The target is a bacterial type II toxin-antitoxin system toxin of the RelE/ParE family.

Target sequence: MYRIATTPEFDTNLKRLDRDIARRIIKKTEWLSHHPETLRFPLKNPPKDLKGIQKYRIGDYRVLLWVDHKERQITLYGVEHRRSVYDDI

Starting binder sequence: MVEQIIRFFEERGFFIILSLDLKMAYALKDGKLYTYEVKRDGNIYSFTPVYDPSDPSYEVRVN

Predicted complex (target, then binder):
């Protein structure tokens, strides 16, 4: 199981969300802590400065997270609402 | 230190996440999210509910 940590930016983002949405996001991160293999990882010798920074979709939201497999830790850096198709136009 | 806090909450049926600066914590138990403000006083970390003051508070002593 990976340890999960948050940043002040994530904390600020999460506070702005409805509690039901916040609960769903935290619940999904609990699941990710037990299934770290579902996160996209560099498969080959990546440059040292490329860590497992990813955007992970949870419903209409995306969580920006960093995966450190050496330390077995996932850090949550932010949450953003996934805008509708209209934002692409 | 962080391990002792995590073990304290896991023993009580929570899954808990701590902020890197140890000022916030998020815990899940029985489908409910608890959000805590975390304060340190010496070897004791206190966890105070942010949204619902009727939710339990906790203190965790670390070595």
């Amino acid at each position: 199981m990976y340890r999960i940590a948050t940043t002040p930016e994530f904390d600020t983002n999460l506070k702005r969300l409805d509690r039901d949405i916040a609960r769903r996001i935290i619940k999904k991160t609990e699941w990710l802590s037990h299934h770290p293999e579902t996160l996209r990882f560099p498969l080959k010798n990546p440059p040292k400065d490329l860590k497992g920074i990813q955007k992970y979709r949870i419903g209409d939201y995306r969580v920006l997270l960093w995966v450190d497999h050496k330390e077995r830790q996932i850090t949550l850096y932010g949450v953003e609402h996934r805008r509708s198709v209209y934002d692409d136009i | 230190m962080v391990e002792q806090i995590i073990r304290f909450f896991e023993e009580r049926g929570f899954f808990i996440i701590l902020s890197l600066d140890l000022k916030m914590a998020y815990a899940l138990k029985d489908g409910k999210l608890y959000t805590y403000e975390v304060k340190r006083d010496g070897n004791i970390y206190s966890f105070t509910p942010v949204y619902d003051p009727s939710d339990p508070s906790y203190e965790v002593r670390v070595n």

Every structure and every effect on binding described here is computed rather than measured.

True or false: swapping the binder's L20→E leaves predicted binding about the same? False; the candidate is predicted to bind worse. In a binder loop, L20 rests against the target's A5 and shares a backbone hydrogen bond with its T6. With glutamate, the binder sits differently, and E20 forms a salt bridge with target R23 while lying near the like-charged target D20. A charge seems poorly suited to the original site. The starting design remains the running best.

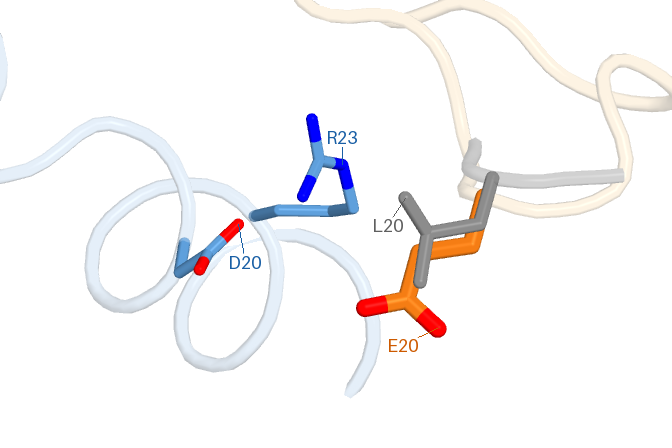
L20→E near target D20 and R23, with the old binder laid onto the new pose, the old side chain gray, the new one orange and target residues blue. These views use one predicted model apiece and draw its polar contacts as dashes; only those that persist from model to model count as bonds in the text.

Is predicted binding gained or reduced with Y51→W? Gained. This binder loop residue lies against the target's R19 both before and after the swap. Aromatic rings pair well with arginine's flat, charged end, and the broader tryptophan ring may offer it more surface. The candidate becomes the running best.

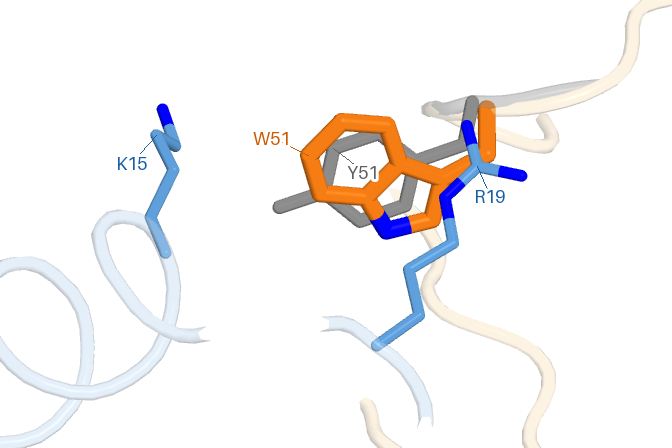
Y51→W beside target K15 and R19.

Rank I17→R against the running best: which is expected to bind more strongly? The running best, by far. On the binder's first strand, I17 nestles among the target's I4, A5 and I26. The arginine candidate cannot be placed reliably on the target, so its contacts are unknown. A long, charged side chain probably fits badly in this nonpolar patch, and I17 stays.

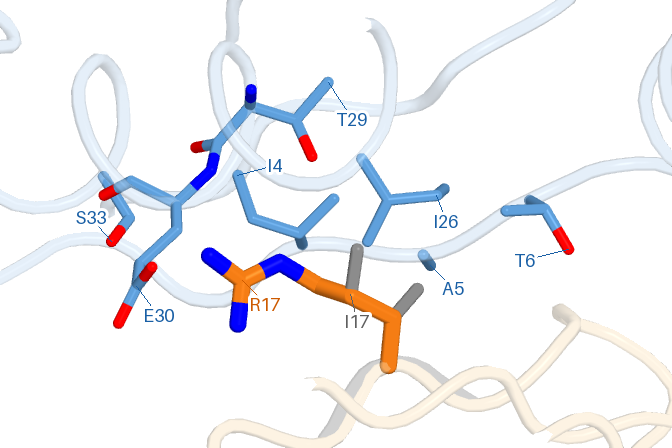
I17→R laid onto the earlier design's pose, with target residues including I4, A5 and I26.

Which way does predicted affinity move with I6→L and S46→R? Upward. On the binder's helix, leucine leans on the target's R3 just as isoleucine does. Binder position 46, on the fourth strand, has no lasting contact with the target as serine or arginine. The contacts do not explain the gain, and neither swap can be credited alone. Both enter the running best.

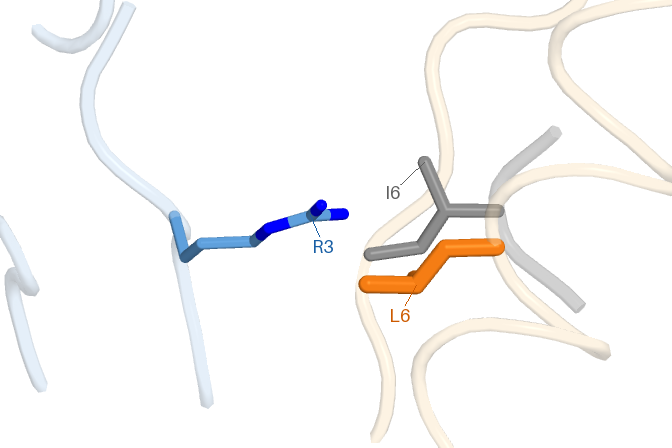
I6→L beside target R3.

Is it true that an E3→D candidate and the running best are predicted to bind about equally? No; the candidate comes out worse. Either acid on the binder's helix makes a salt bridge with the target's R3. Aspartate's shorter reach might matter in this particular design, but the contacts show no clear cause. E3 is kept.

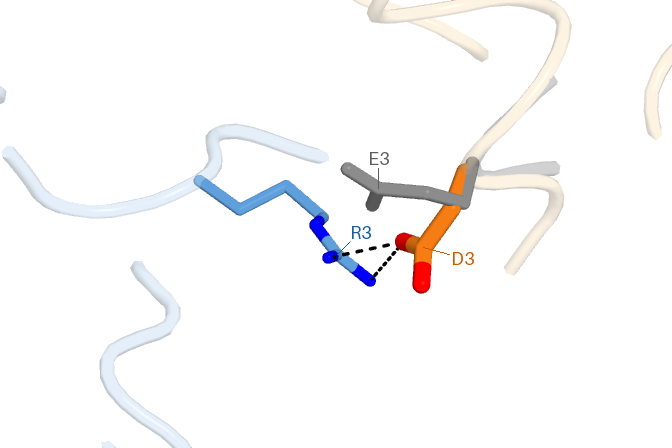
E3→D beside target R3.

Do F15→W and I17→L together strengthen or weaken modelled binding? They weaken it greatly. On the binder's first strand, F15 touches the target's E30 and S33, whereas tryptophan meets its I4, T29 and E30. Leucine at binder position 17 keeps target I4 but loses A5 and I26. That thinner packing suggests the patch is sensitive to shape as well as greasiness, although the bulkier ring could share the blame. Neither swap is kept.

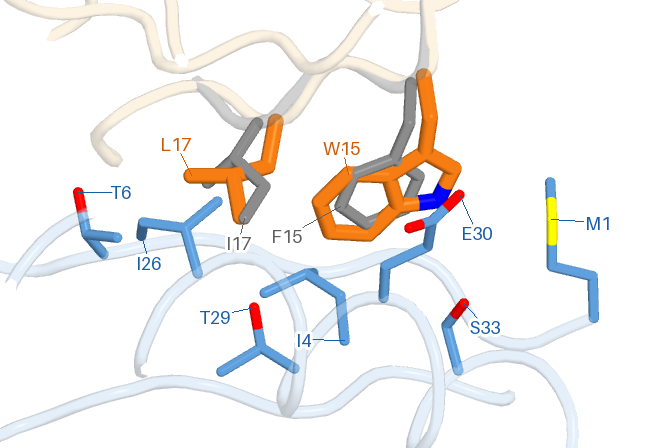
F15→W and I17→L among target residues including I4, I26, T29, E30 and S33.

Which is predicted to bind more strongly, the running best or a candidate with E3→Q and L20→N? The running best, by a wide margin. Neutral Q3 on the binder only grazes the target's R3, so the salt bridge is gone. Binder N20 keeps the backbone hydrogen bond to target T6 but gives up leucine's contact with A5. The lost charge pair and the more polar loop may both contribute, and both swaps are dropped.

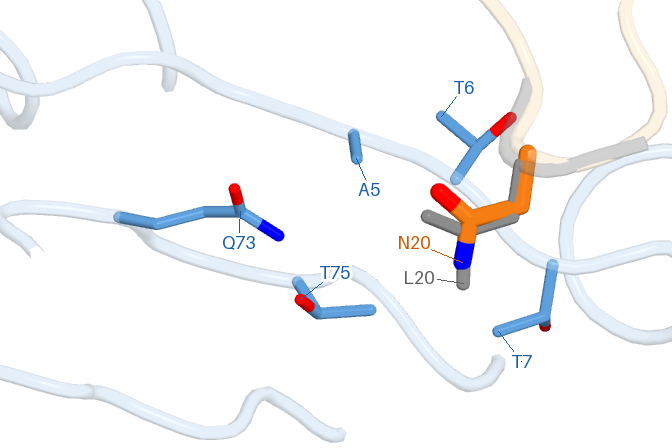
L20→N near target A5, T6, T7, Q73 and T75.

In which direction do M24→K and Y26→L move computed affinity? Steeply downward. Both sit on the binder's second strand. Y26 fits against the target's T6, D11, L14 and I26 and hydrogen bonds to D11, while leucine reaches only L14 and I26. M24 rests on target D11, which lysine hardly meets despite its opposite charge.

Elsewhere, binder F15 picks up target I4 and T29, and binder D21 no longer lies near the like-charged D11, but these changes do not compensate. Losing tyrosine's ring and hydroxyl is a plausible cause, though it is not tested alone. The running best stands.

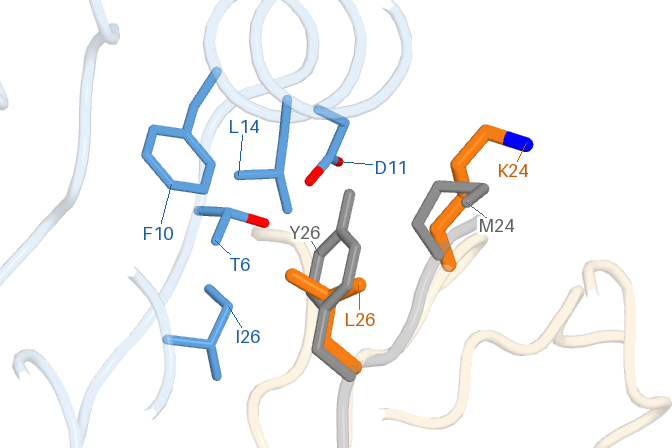
M24→K and Y26→L with target T6, F10, D11, L14 and I26.

True or false: M24→R makes little difference to predicted binding? False; it makes it worse. Arginine keeps methionine's contact with the target's D11 but brings a positive charge close to its K15. Binder Y26 also loses touch with target I26. Repulsion from K15 may offset any attraction to D11, a reminder to check an acid's neighbours before pairing it with a base. M24 stays.

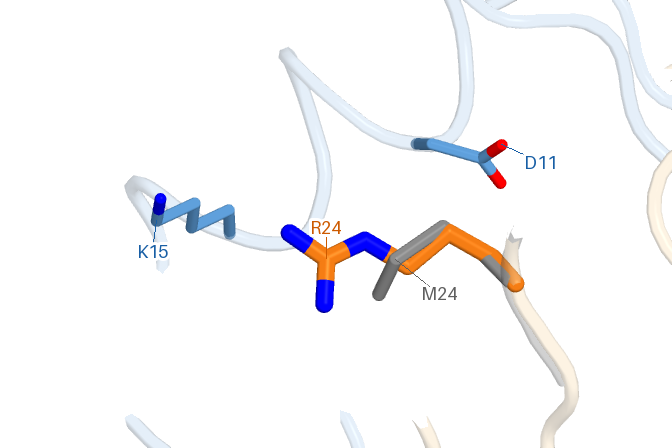
M24→R beside target D11 and K15.

Is binding expected to be gained or reduced with L18→P and L28→M? Reduced. Binder position 18 keeps a backbone hydrogen bond with the target's T6, although proline generally sits awkwardly in a strand. On the binder's second strand, L28 contacts target I26, K27 and E30, and methionine trades E30 for R23. Either backbone strain or the shifted packing could be responsible. Neither swap is carried forward.

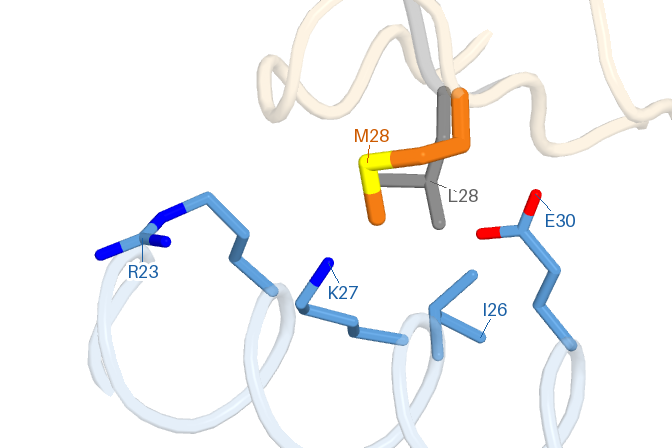
L28→M with target R23, I26, K27 and E30.

Rank a candidate with Y45→F and W51→Y against the running best: which has the stronger predicted binding? The candidate. Binder position 45, on the fourth strand, makes no persistent target contact with either ring, and position 51 stays against the target's R19 as it returns to tyrosine. Since tryptophan does better there when tested alone, Y45→F may be helping, perhaps through the binder's own fold. No candidate isolates it, however, and the contacts offer no explanation. This becomes the running best.

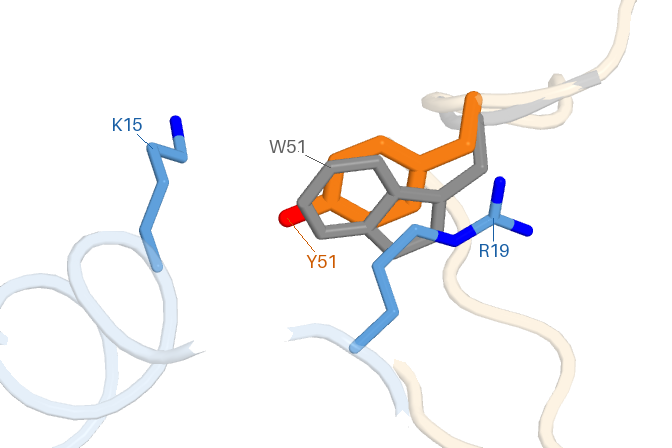
W51→Y beside target K15 and R19.

Where does modelled affinity go with L20→H? Down. Histidine in this binder loop merely brushes the target's T6, losing both the backbone hydrogen bond and the packing against A5. Its rigid, polar ring may keep the loop from settling along the target's strand. L20 is retained.

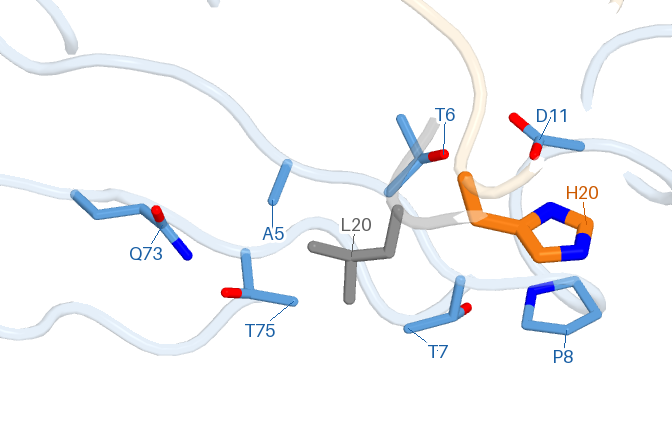
L20→H near target residues including A5, T6, T7, P8 and D11.

Made in the present running best, E3→D leaves predicted binding about equal: true or false? True. Here the binder's E3 only skims the target's R3, and aspartate forms a salt bridge with it for no clear benefit. The same swap is unfavorable in the earlier design, where glutamate already makes that bridge, so its effect appears to depend on context. The running best keeps E3.

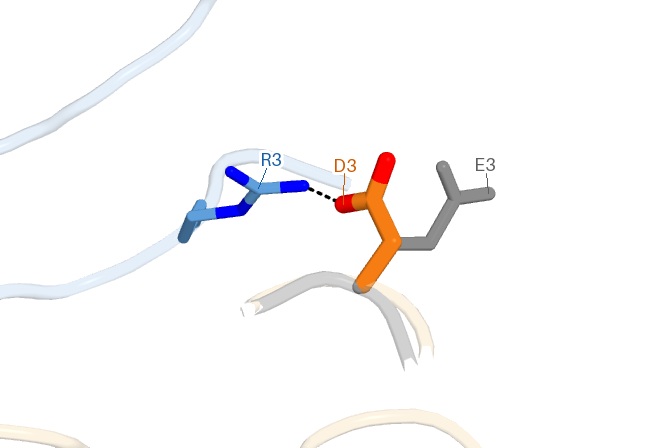
E3→D next to target R3.

Do L6→Q and L28→W raise or lower predicted binding? They lower it. Binder Q6 still lies against the target's R3 and adds a hydrogen bond to it. Binder W28 keeps target K27 and gains R23, but loses leucine's contacts with I26 and E30. The large ring may not fit where leucine does, though the effects of the two swaps cannot be separated. Both are set aside.

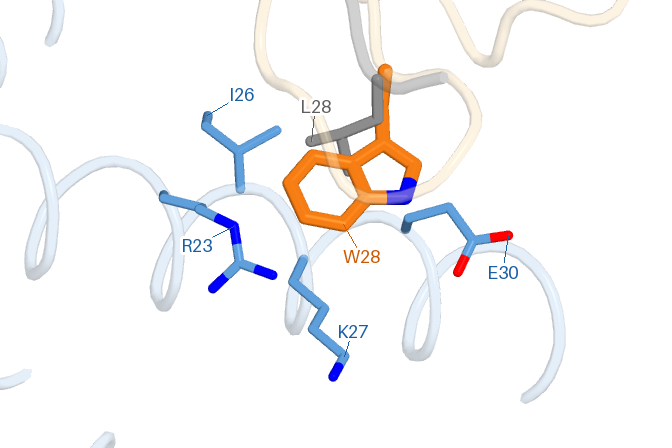
L28→W with target R23, I26, K27 and E30.

Between L20→Q and the running best, which is computed to bind more tightly? The running best. Like asparagine, glutamine preserves the binder's backbone hydrogen bond to the target's T6 but not the contact with A5. As this swap comes alone, it strengthens the inference that a polar side chain is unwelcome here, even with the backbone pairing intact. Leucine stays.

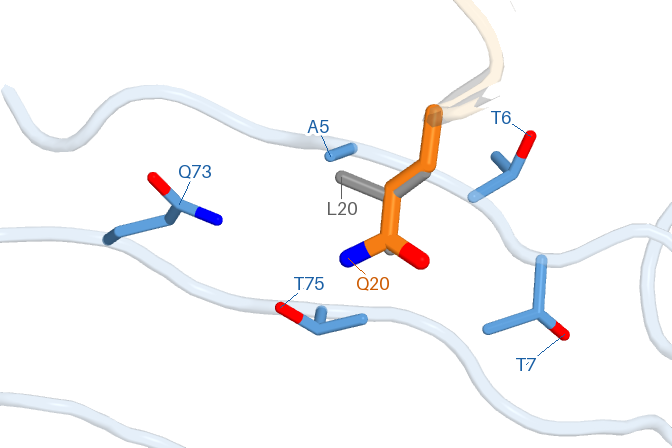
L20→Q near target A5, T6, T7, Q73 and T75.

Which way is affinity expected to move with L6→T and L33→V? Downward. Threonine at binder position 6 loses hold of the target's R3. On the binder's third strand, L33 covers target A22, R23 and I26, and the shorter valine exchanges A22 for K27.

The changes spread: binder F15 gains target M1 and the backbone of binder G31 hydrogen bonds to target K27, but binder I17 loses target A5 and I26, and binder Y26 no longer presses on target D11. The smaller side chains may let the interface shift away from its central packing. Neither is adopted.

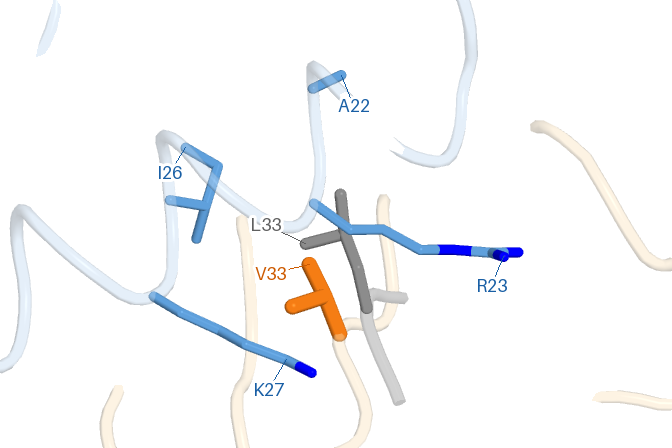
L33→V with target A22, R23, I26 and K27.

True or false: a candidate with E10→W and L20→M is predicted to bind about as well as the running best? True. On the binder's helix, E10 scarcely reaches the target's M1, and tryptophan finds no regular partner. Binder M20 keeps the backbone hydrogen bond with target T6 and loses A5, just as glutamine does. Nonpolar character may therefore matter more than the A5 contact itself, unless E10→W is masking a cost. The running best is unchanged.

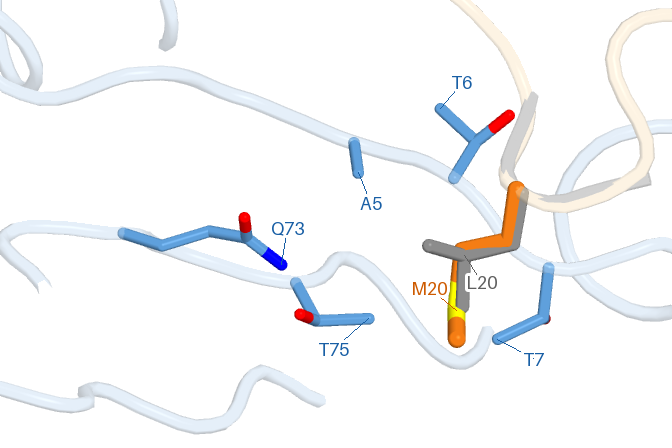
L20→M near target A5, T6, T7, Q73 and T75.

The best design overall carries I6→L, Y45→F and S46→R, and is predicted to bind far better than the start, with a confidently modelled interface.

Final binder sequence: MVEQILRFFEERGFFIILSLDLKMAYALKDGKLYTYEVKRDGNIFRFTPVYDPSDPSYEVRVN

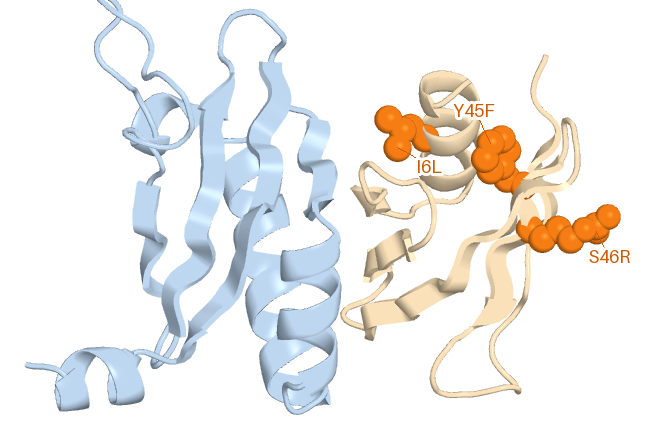
The whole final complex, with the target pale blue, the binder pale orange and side chains that differ from the start as orange spheres.

The predictions favor a binder that pairs its backbone with the target's T6, through positions 18 and 20, and gathers well-fitted, largely nonpolar side chains around the target's I26. On the binder, these are isoleucine at 17, tyrosine at 26, which also hydrogen bonds to target D11, and leucines at 28 and 33, flanked by phenylalanine at 15. Much of the support for these exact residues comes from paired swaps, so their individual shares are uncertain.

Around that centre, the predictions favor leucine at binder position 6 against target R3, a nonpolar residue at 20, uncharged methionine at 24 against target D11, and an aromatic ring at 51 against target R19. Binder F45 and R46 arrive with predicted gains but have no steady part in the interface. The changes to avoid are a charge at binder position 17, polar or charged residues at 20, a positive charge at 24, and size changes that loosen the packing on target I26. A new salt bridge or hydrogen bond does not by itself ensure better predicted binding.